The target was the nitrogen fixation protein NifQ from an unclassified Psychromonas, possibly a single domain of it: MQKNANYDEYRHIGERPIIFPFSCSVDLSALNQIFFKQIISAQLTGKAALPHGLGLDSASYNEIVKKLNCTEINALEIQWQKSERSIIHQRAEIQEELLGLRGEERNELVNLLANDANQEISDAMQIAIIVATACLTSFHLWSSLGLQDRAQLGSLLKYNFPALHAKNKNNMRWKRFFYRCLCEQGGDYICKAPTCEACRSYAECFA

The starting binder was a nanobody, numbered here sequentially along its chain: DVQLVESGGGLVQPGGSLRLSCAASESLSRINLVAWYRQGPGEQRELVAVITSRGKRNYADSVKGRFTISRDNAKNMVYLLMSNLRPEDTAVYYCNRLLEGPWGQGTQVTVSS

Predicted starting complex, target first:
Amino acid sequence: MQKNANYDEYRHIGERPIIFPFSCSVDLSALNQIFFKQIISAQLTGKAALPHGLGLDSASYNEIVKKLNCTEINALEIQWQKSERSIIHQRAEIQEELLGLRGEERNELVNLLANDANQEISDAMQIAIIVATACLTSFHLWSSLGLQDRAQLGSLLKYNFPALHAKNKNNMRWKRFFYRCLCEQGGDYICKAPTCEACRSYAECFA
Amino acid sequence: DVQLVESGGGLVQPGGSLRLSCAASESLSRINLVAWYRQGPGEQRELVAVITSRGKRNYADSVKGRFTISRDNAKNMVYLLMSNLRPEDTAVYYCNRLLEGPWGQGTQVTVSS
Repeated sequence: MQKNANYDEYRHIGERPIIFPFSCSVDLSALNQIFFKQIISAQLTGKAALPHGLGLDSASYNEIVKKLNCTEINALEIQWQKSERSIIHQRAEIQEELLGLRGEERNELVNLLANDANQEISDAMQIAIIVATACLTSFHLWSSLGLQDRAQLGSLLKYNFPALHAKNKNNMRWKRFFYRCLCEQGGDYICKAPTCEACRSYAECFA
Repeated sequence: DVQLVESGGGLVQPGGSLRLSCAASESLSRINLVAWYRQGPGEQRELVAVITSRGKRNYADSVKGRFTISRDNAKNMVYLLMSNLRPEDTAVYYCNRLLEGPWGQGTQVTVSS
């Protein structure tokens, strides 16, 4: 009953569109709402290493904030606009500049994540963009995202990218695992994981 | 440098269909992601659709079920098939590699009776 009217239009290309939100379970949507609230809150309060829009286009970011309809997030956005000269603002601008310089690297990471996205979760693409953007920083991935710990990051990745999550059989640090996957796809086994991101070695790795 | 050139826009009636094309200057197999964006008059640029190297697709809520993104690596082409068009789909459409810029000239789609 809830199939999209264009279903037959897609079947011959071997792919299925993400089914409209009514077909998605509330539990799946509810988990990403928690992640969005936490990441946005952390960015707006200087506890994440992300640009203000989280690496998303402005329309997508604004739609997420609107859908969350969270009084606390709305208040933080107002406070953010009033504090444009703050050190928190300046740090976010540095992350925006970093993203501008490393857009191709970010897109390789988005492609890696999105290829294994759970197609029943329509906002997995936005999560992929946010996670990929956080990978460009010098800190641990869960910390850059403003998450509580590695376990919460694991939950986020399992929910949105279950196939990719399952491939990390040796429980490698997630950022290191992602870059190893990219190196293996390119045939470069010796690709350096960004574990020393605050030093000269990190810059030479990604120059 | 890879260039992506949009084409196929035009004037169409509500309910009509149109196919946009995005031609890549180099092998599309080297381009992991291609996205379509649009910008209506006085509006922010909006991500409309994304296709990955393995053909995984994602769409904005506003176009789900009406638009289909596809890629043909042999022809170095990405397409956006738009059906059941509405006046609010009127915009300049851009294809890009999910980067903030640089943007091409885009292709104008106008949905009007």

The site was largely helical. The binder's CDR1 and CDR3 met the target's Glu104 to Asn111 stretch and Ile129, while CDR2 lay along Asn111 to Asp116 and reached Ser122 and Met125. In the binder's framework, the Leu47 backbone hydrogen-bonded to target Asp57, and Asp61 paired with target Lys67.

Nothing was assayed; all structures and effects on binding were predicted by a model. Each variant was built on and compared with the baseline, the best design up to that point.

## Variant 1: V50Y/S53Y/R54N/K56H

In CDR2, Val50 touched target Met125, Ser53 hydrogen-bonded to Asn111 and Asn115, and Arg54 and Lys56 leaned on Asn115, with Arg54 also pairing with Asp116. Relative to the baseline, these mutations made a far poorer predicted binder. No reliable pose emerged. Two bulky tyrosines may have crowded the interface, though no mutation could be blamed individually.

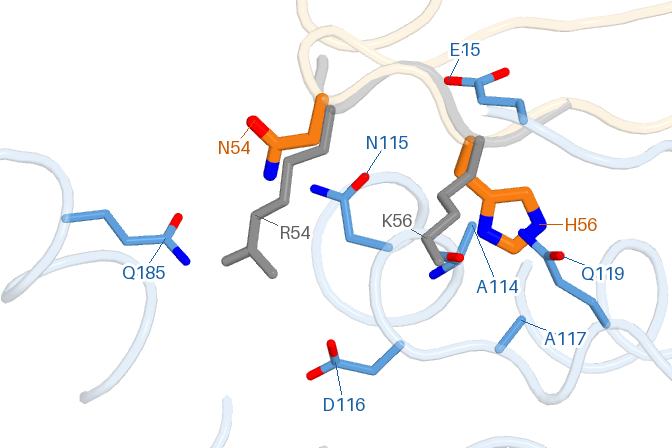
R54N and K56H laid onto the baseline pose near target Asn115 and Asp116, with old side chains gray, new ones orange and target residues blue. Throughout, dashed lines are the polar contacts of just the one model drawn; the description keeps to bonds found in a majority of the models.

## Variant 2: K56R/E100G

Lys56 rested against target Asn115, while Glu100 in CDR3 had no steady partner. The complex was predicted to bind much less tightly than the baseline. Its geometry was uncertain, and the original contacts did not explain so large a loss.

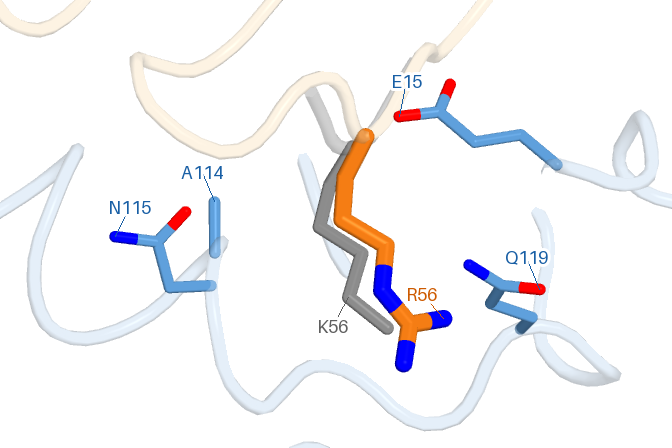
K56R laid onto the baseline pose near target Ala114, Asn115 and Gln119.

## Variant 3: L33Y/S53A/L98I/E100Q

Leu33 in CDR1 and Leu98 in CDR3 flanked target Val110, Ser53 bonded to Asn111 and Asn115, and Glu100 was unengaged. The prediction was a much worse binder, with no dependable placement. Losing the serine hydroxyl or reshaping either leucine could have disturbed the fit.

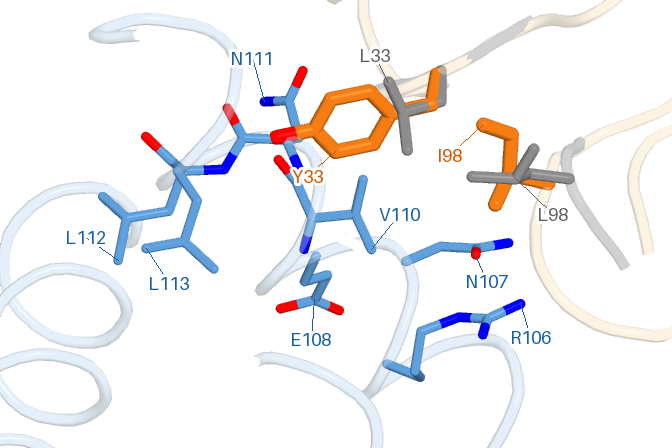
L98I and L33Y laid onto the baseline pose near target Arg106, Val110 and Asn111.

## Variant 4: S53D/G55D/K56R/L99F

Ser53 bonded to target Asn111 and Asn115, and Lys56 touched Asn115; the binder's Gly55 and Leu99 made no steady contact. This form was predicted to grip the target more tightly and became the baseline.

The pose shifted. Phe99 settled against target Arg106, Asn107, Val110 and Ile129, its backbone bonding to Asn107. Arg56 hydrogen-bonded to the backbone of Asn115 and Ala117, Asp53 kept the serine's bonds, and Asp55 remained free. The added ring contacts and hydrogen bonds plausibly outweighed the loss of Arg54's salt bridge to Asp116, although the credit could not be divided.

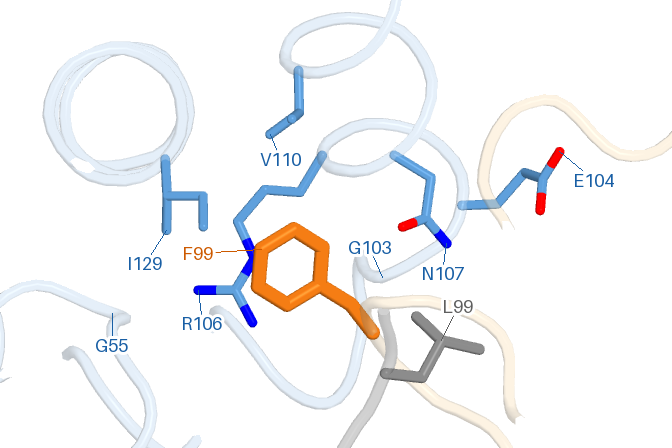
L99F beside target Arg106, Asn107, Val110 and Ile129.

## Variant 5: T52L/D53N/R56W/F99N

Thr52, Asp53 and Arg56 all hydrogen-bonded to target Asn115, and Phe99 covered the patch around Val110. Relative to the baseline, the mutations gave a far poorer computed binder that could not be placed reliably. Leucine and tryptophan probably suited the polar Asn115 region badly, and asparagine lacked the ring's broad surface.

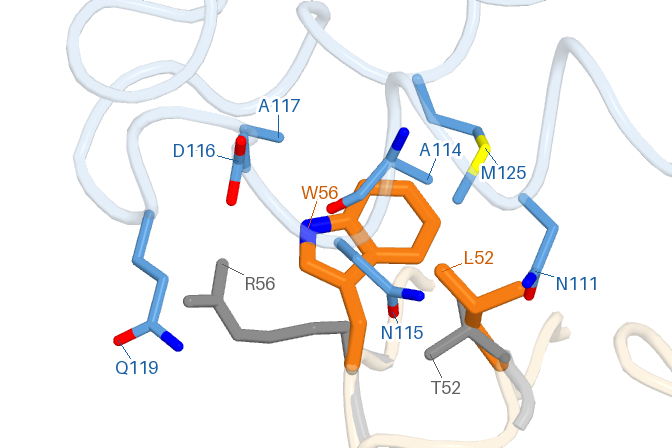
R56W and T52L laid onto the baseline pose near target Ala114, Asn115 and Ala117.

## Variant 6: N32D/V50G/L98Y/F99G

Asn32 touched target Asn111, Val50 met Met125, and Leu98 and Phe99 shared Val110 and Ile129. The complex was expected to bind far less tightly than the baseline, and its arrangement was unresolved. The two glycines removed side chains from separate nonpolar contacts, a likely cost.

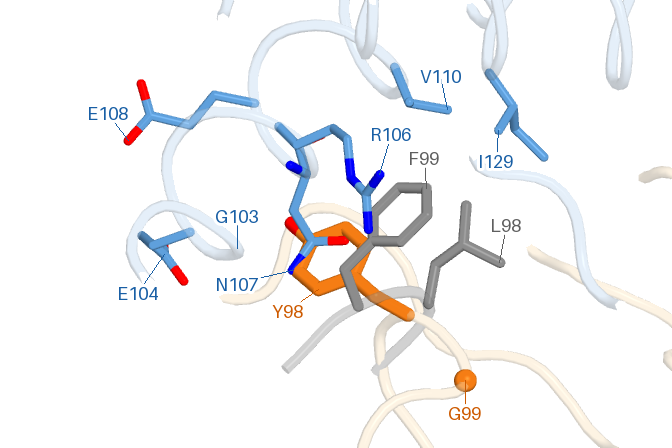
L98Y and F99G laid onto the baseline pose near target Arg106, Val110 and Ile129.

## Variant 7: N32Y/R54N/R56L/F99A

Asn32 lay against target Asn111, both arginines against Asn115, and Phe99 across Arg106, Asn107, Val110 and Ile129. The modelled result was a much worse binder without a trustworthy pose. Leucine could not replace Arg56's hydrogen bonds, nor alanine the ring, and either loss may have mattered.

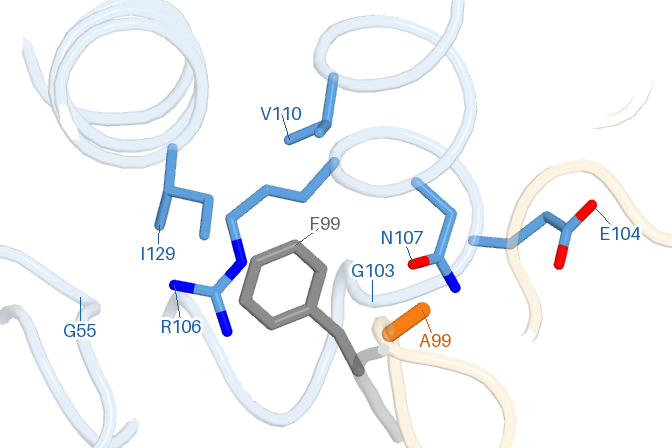
F99A laid onto the baseline pose near target Arg106, Asn107, Val110 and Ile129.

## Variant 8: L33R/T52I

Leu33 nestled against target Asn107, Val110 and Asn111, and Thr52 bonded to Asn115. The L33R/T52I form was predicted to grip much less tightly, and no convincing complex formed. It may have been mismatched twice, with a charge beside Val110 and a hydrocarbon in place of a hydroxyl.

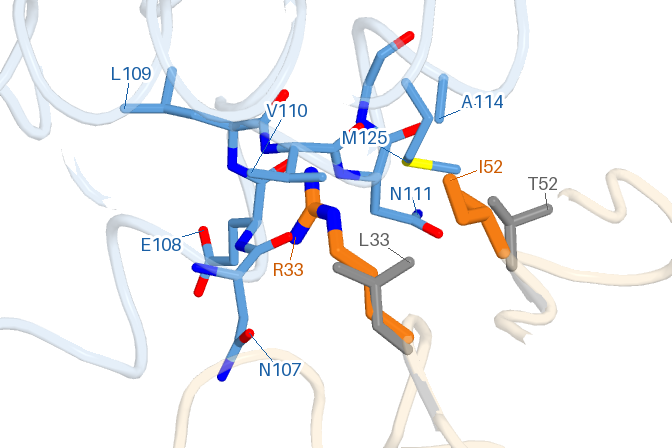
L33R and T52I laid onto the baseline pose near target Val110, Asn111 and Ala114.

## Variant 9: T52R

Thr52 both touched and hydrogen-bonded to target Asn115. Relative to the baseline, T52R alone made a far poorer predicted binder with no settled pose. Arginine can also donate hydrogen bonds, so the position seemed to need threonine's compact shape or precisely placed hydroxyl.

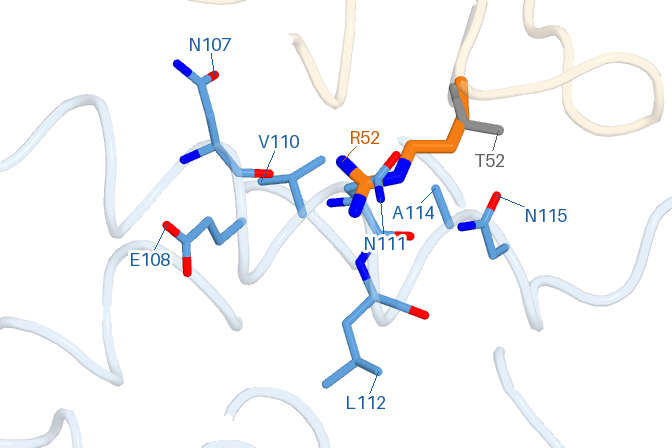
T52R laid onto the baseline pose near target Asn111, Ala114 and Asn115.

## Variant 10: N32Y/V50L/D53L/R97H

Asn32 and Val50 touched target Asn111 and Met125 respectively, Asp53 bonded to Asn111 and Asn115, and Arg97 paired with Glu104. The complex was computed to bind much less tightly than the baseline, in no well-defined orientation. Leucine at 53 offered no side-chain hydrogen bonds, and a short, mostly neutral histidine was unlikely to preserve the salt bridge.

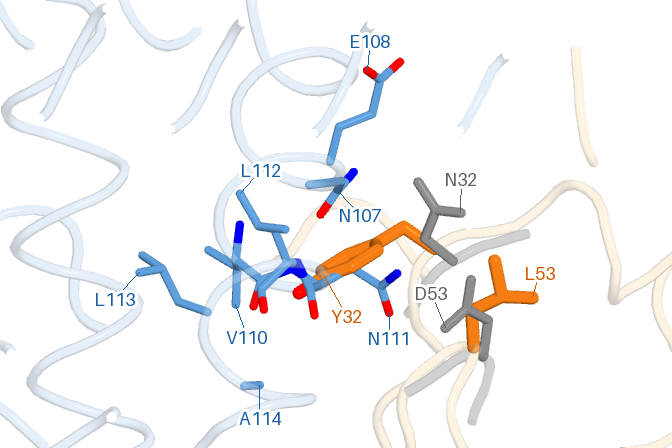
N32Y and D53L laid onto the baseline pose near target Asn107 and Asn111.

## Variant 11: L98Q/E100H

Leu98 contacted target Val110 and Ile129, while Glu100 only grazed Gly103 and Glu104. The prediction was a much worse binder. In a shifted pose, Gln98 hydrogen-bonded to target Glu104 and His100 touched target Leu99, while the binder's Phe99 no longer lay against Asn107. The new contacts apparently did not repay the loss of hydrophobic ones.

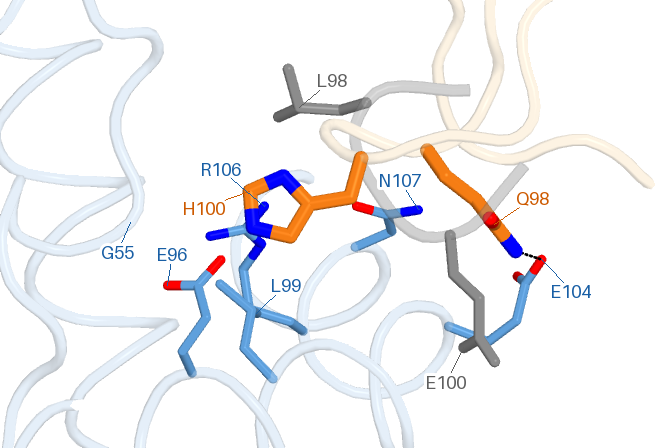
E100H and L98Q near target Leu99 and Glu104, with the old binder laid onto the new pose.

## Variant 12: R54Y/F99H

Arg54 leaned on target Asn115, and Phe99 spanned Arg106, Asn107, Val110 and Ile129. This form was expected to grip far less tightly. Tyr54 kept the Asn115 contact, but His99 merely brushed Arg106. The smaller, more polar ring was therefore the likelier cause, though it was not tested alone.

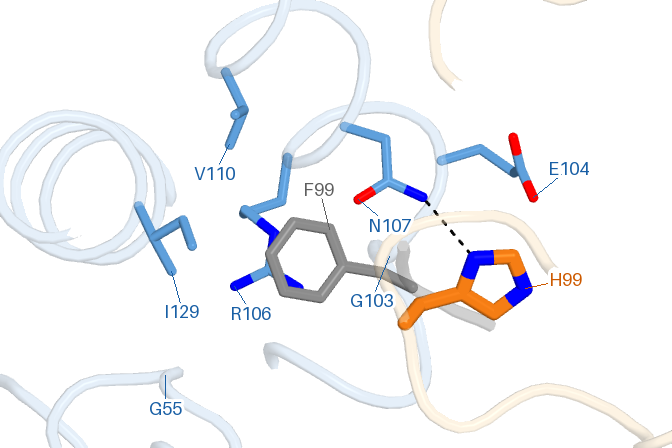
F99H near target Arg106, Asn107, Val110 and Ile129.

## Variant 13: R30S/N58F

Arg30 in CDR1 had no steady partner; Asn58 in CDR2 touched target Met125 and bonded to the Ser122 backbone. Relative to the baseline, R30S/N58F made a better predicted binder and was carried forward. Ser30 stayed unengaged, while Phe58 gave up the hydrogen bond and lay across Ala114, Ala117 and Met125. Covering these nonpolar side chains probably helped, although a contribution from R30S could not be excluded.

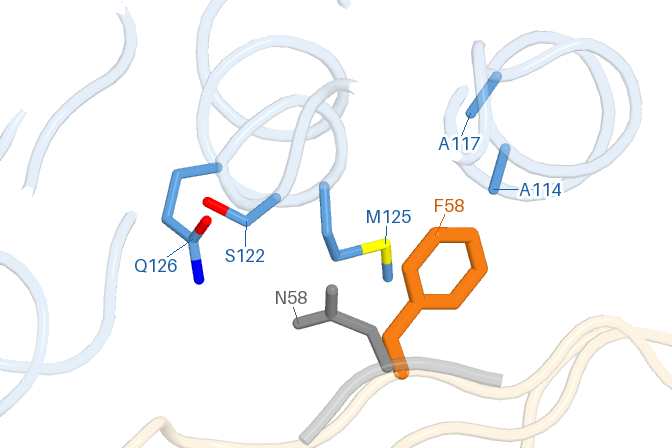
N58F beside target Ala114, Ala117, Ser122 and Met125.

## Variant 14: F58N/F99L

Phe58 covered target Ala114, Ala117 and Met125, and Phe99 now reached Gly103 as well as its earlier partners. With both restored to their starting residues, the complex was predicted to bind less tightly than the baseline. The pose moved, Asn58 regained its Ser122 bond, and Leu99 touched only Arg106. The loss suggested that one or both rings mattered.

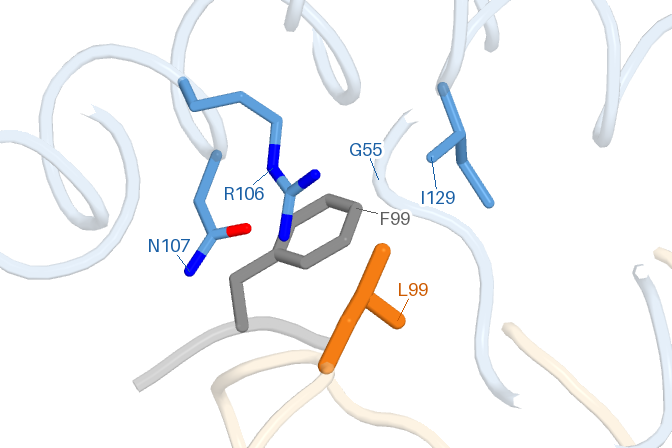
F99L near target Arg106, Asn107 and Ile129, with the old binder laid onto the new pose.

## Variant 15: L33Y/T52V/R56K/E100D

Leu33 adjoined target Val110, Thr52 bonded to Asn115, Arg56 to the Asn115 and Ala117 backbone, and Glu100 to the Glu104 backbone. The computed outcome was a much worse binder of uncertain pose. Three mutations looked conservative, yet valine lacked threonine's hydroxyl and lysine lacked arginine's spread of donors. Tyr33 may also have been too large.

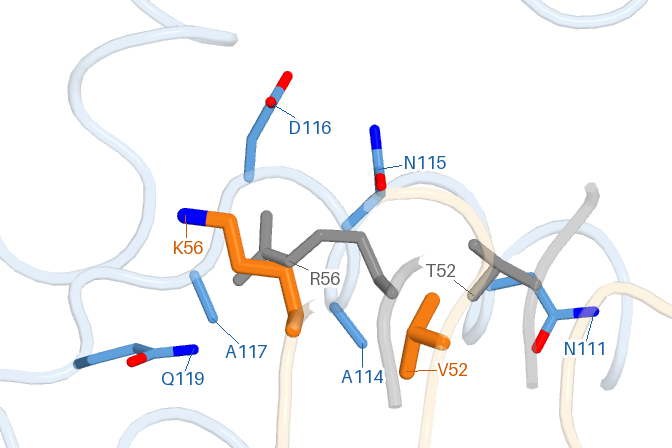
R56K and T52V near target Asn115, Ala117 and Gln119.

## Variant 16: E100G

Glu100 touched target Gly103 and bonded to the backbone of Glu104, close to that residue's negative charge. The E100G form was predicted to grip more tightly and became the baseline. Gly100 only skimmed Gly103, and Phe99 lost its Val110 contact, so relief of charge repulsion or added backbone freedom may explain the gain. E100G and K56R had fared badly together in the starting design, suggesting that their effects depended on the surrounding residues.

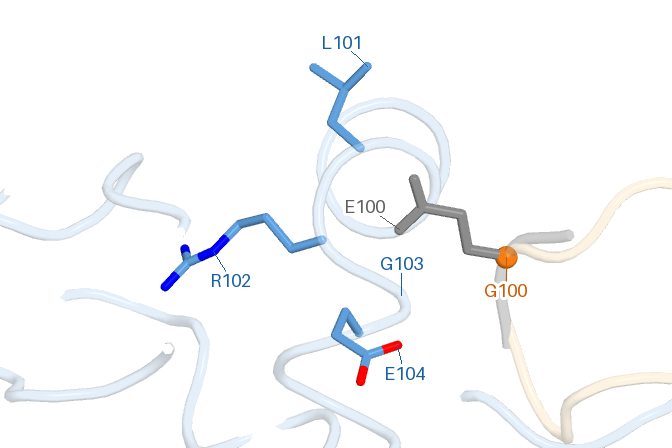
E100G beside target Gly103 and Glu104.

## What the target favored

The best design, R30S/S53D/G55D/K56R/N58F/L99F/E100G, had a confidently modelled interface and far better predicted binding than the start: DVQLVESGGGLVQPGGSLRLSCAASESLSSINLVAWYRQGPGEQRELVAVITDRDRRFYADSVKGRFTISRDNAKNMVYLLMSNLRPEDTAVYYCNRLFGGPWGQGTQVTVSS

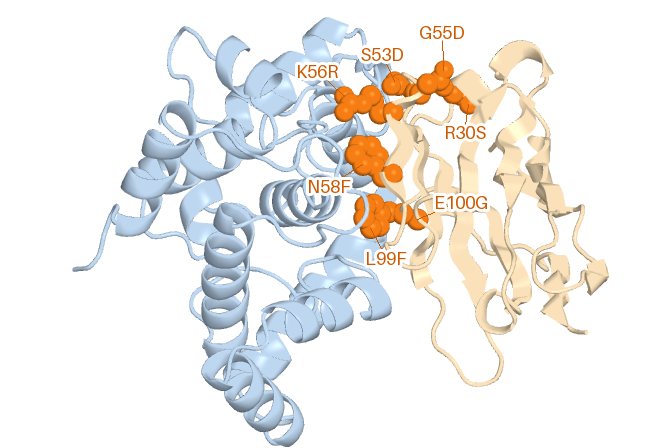
The final complex, with the target pale blue, the binder pale orange and the mutated side chains as orange spheres.

The predictions favored a polar center between two hydrophobic contacts. At the center, target Asn111 and Asn115 were best served by the binder's Thr52, a small hydrogen-bonding Asp or Ser at 53, and Arg56 reaching the target backbone. On one side, Phe58 and Val50 covered the Met125 patch. On the other, Leu33, Leu98 and Phe99 gathered around target Asn107, Val110 and Ile129. Near target Glu104, the predictions favored keeping Arg97's salt bridge and using glycine rather than glutamate at 100.

Designs fared worse when they replaced Thr52, put bulky or polar residues in place of Leu33 or Leu98, or shrank Phe99. Most of those mutations came in groups, so only the penalty for T52R and the gain from E100G were isolated.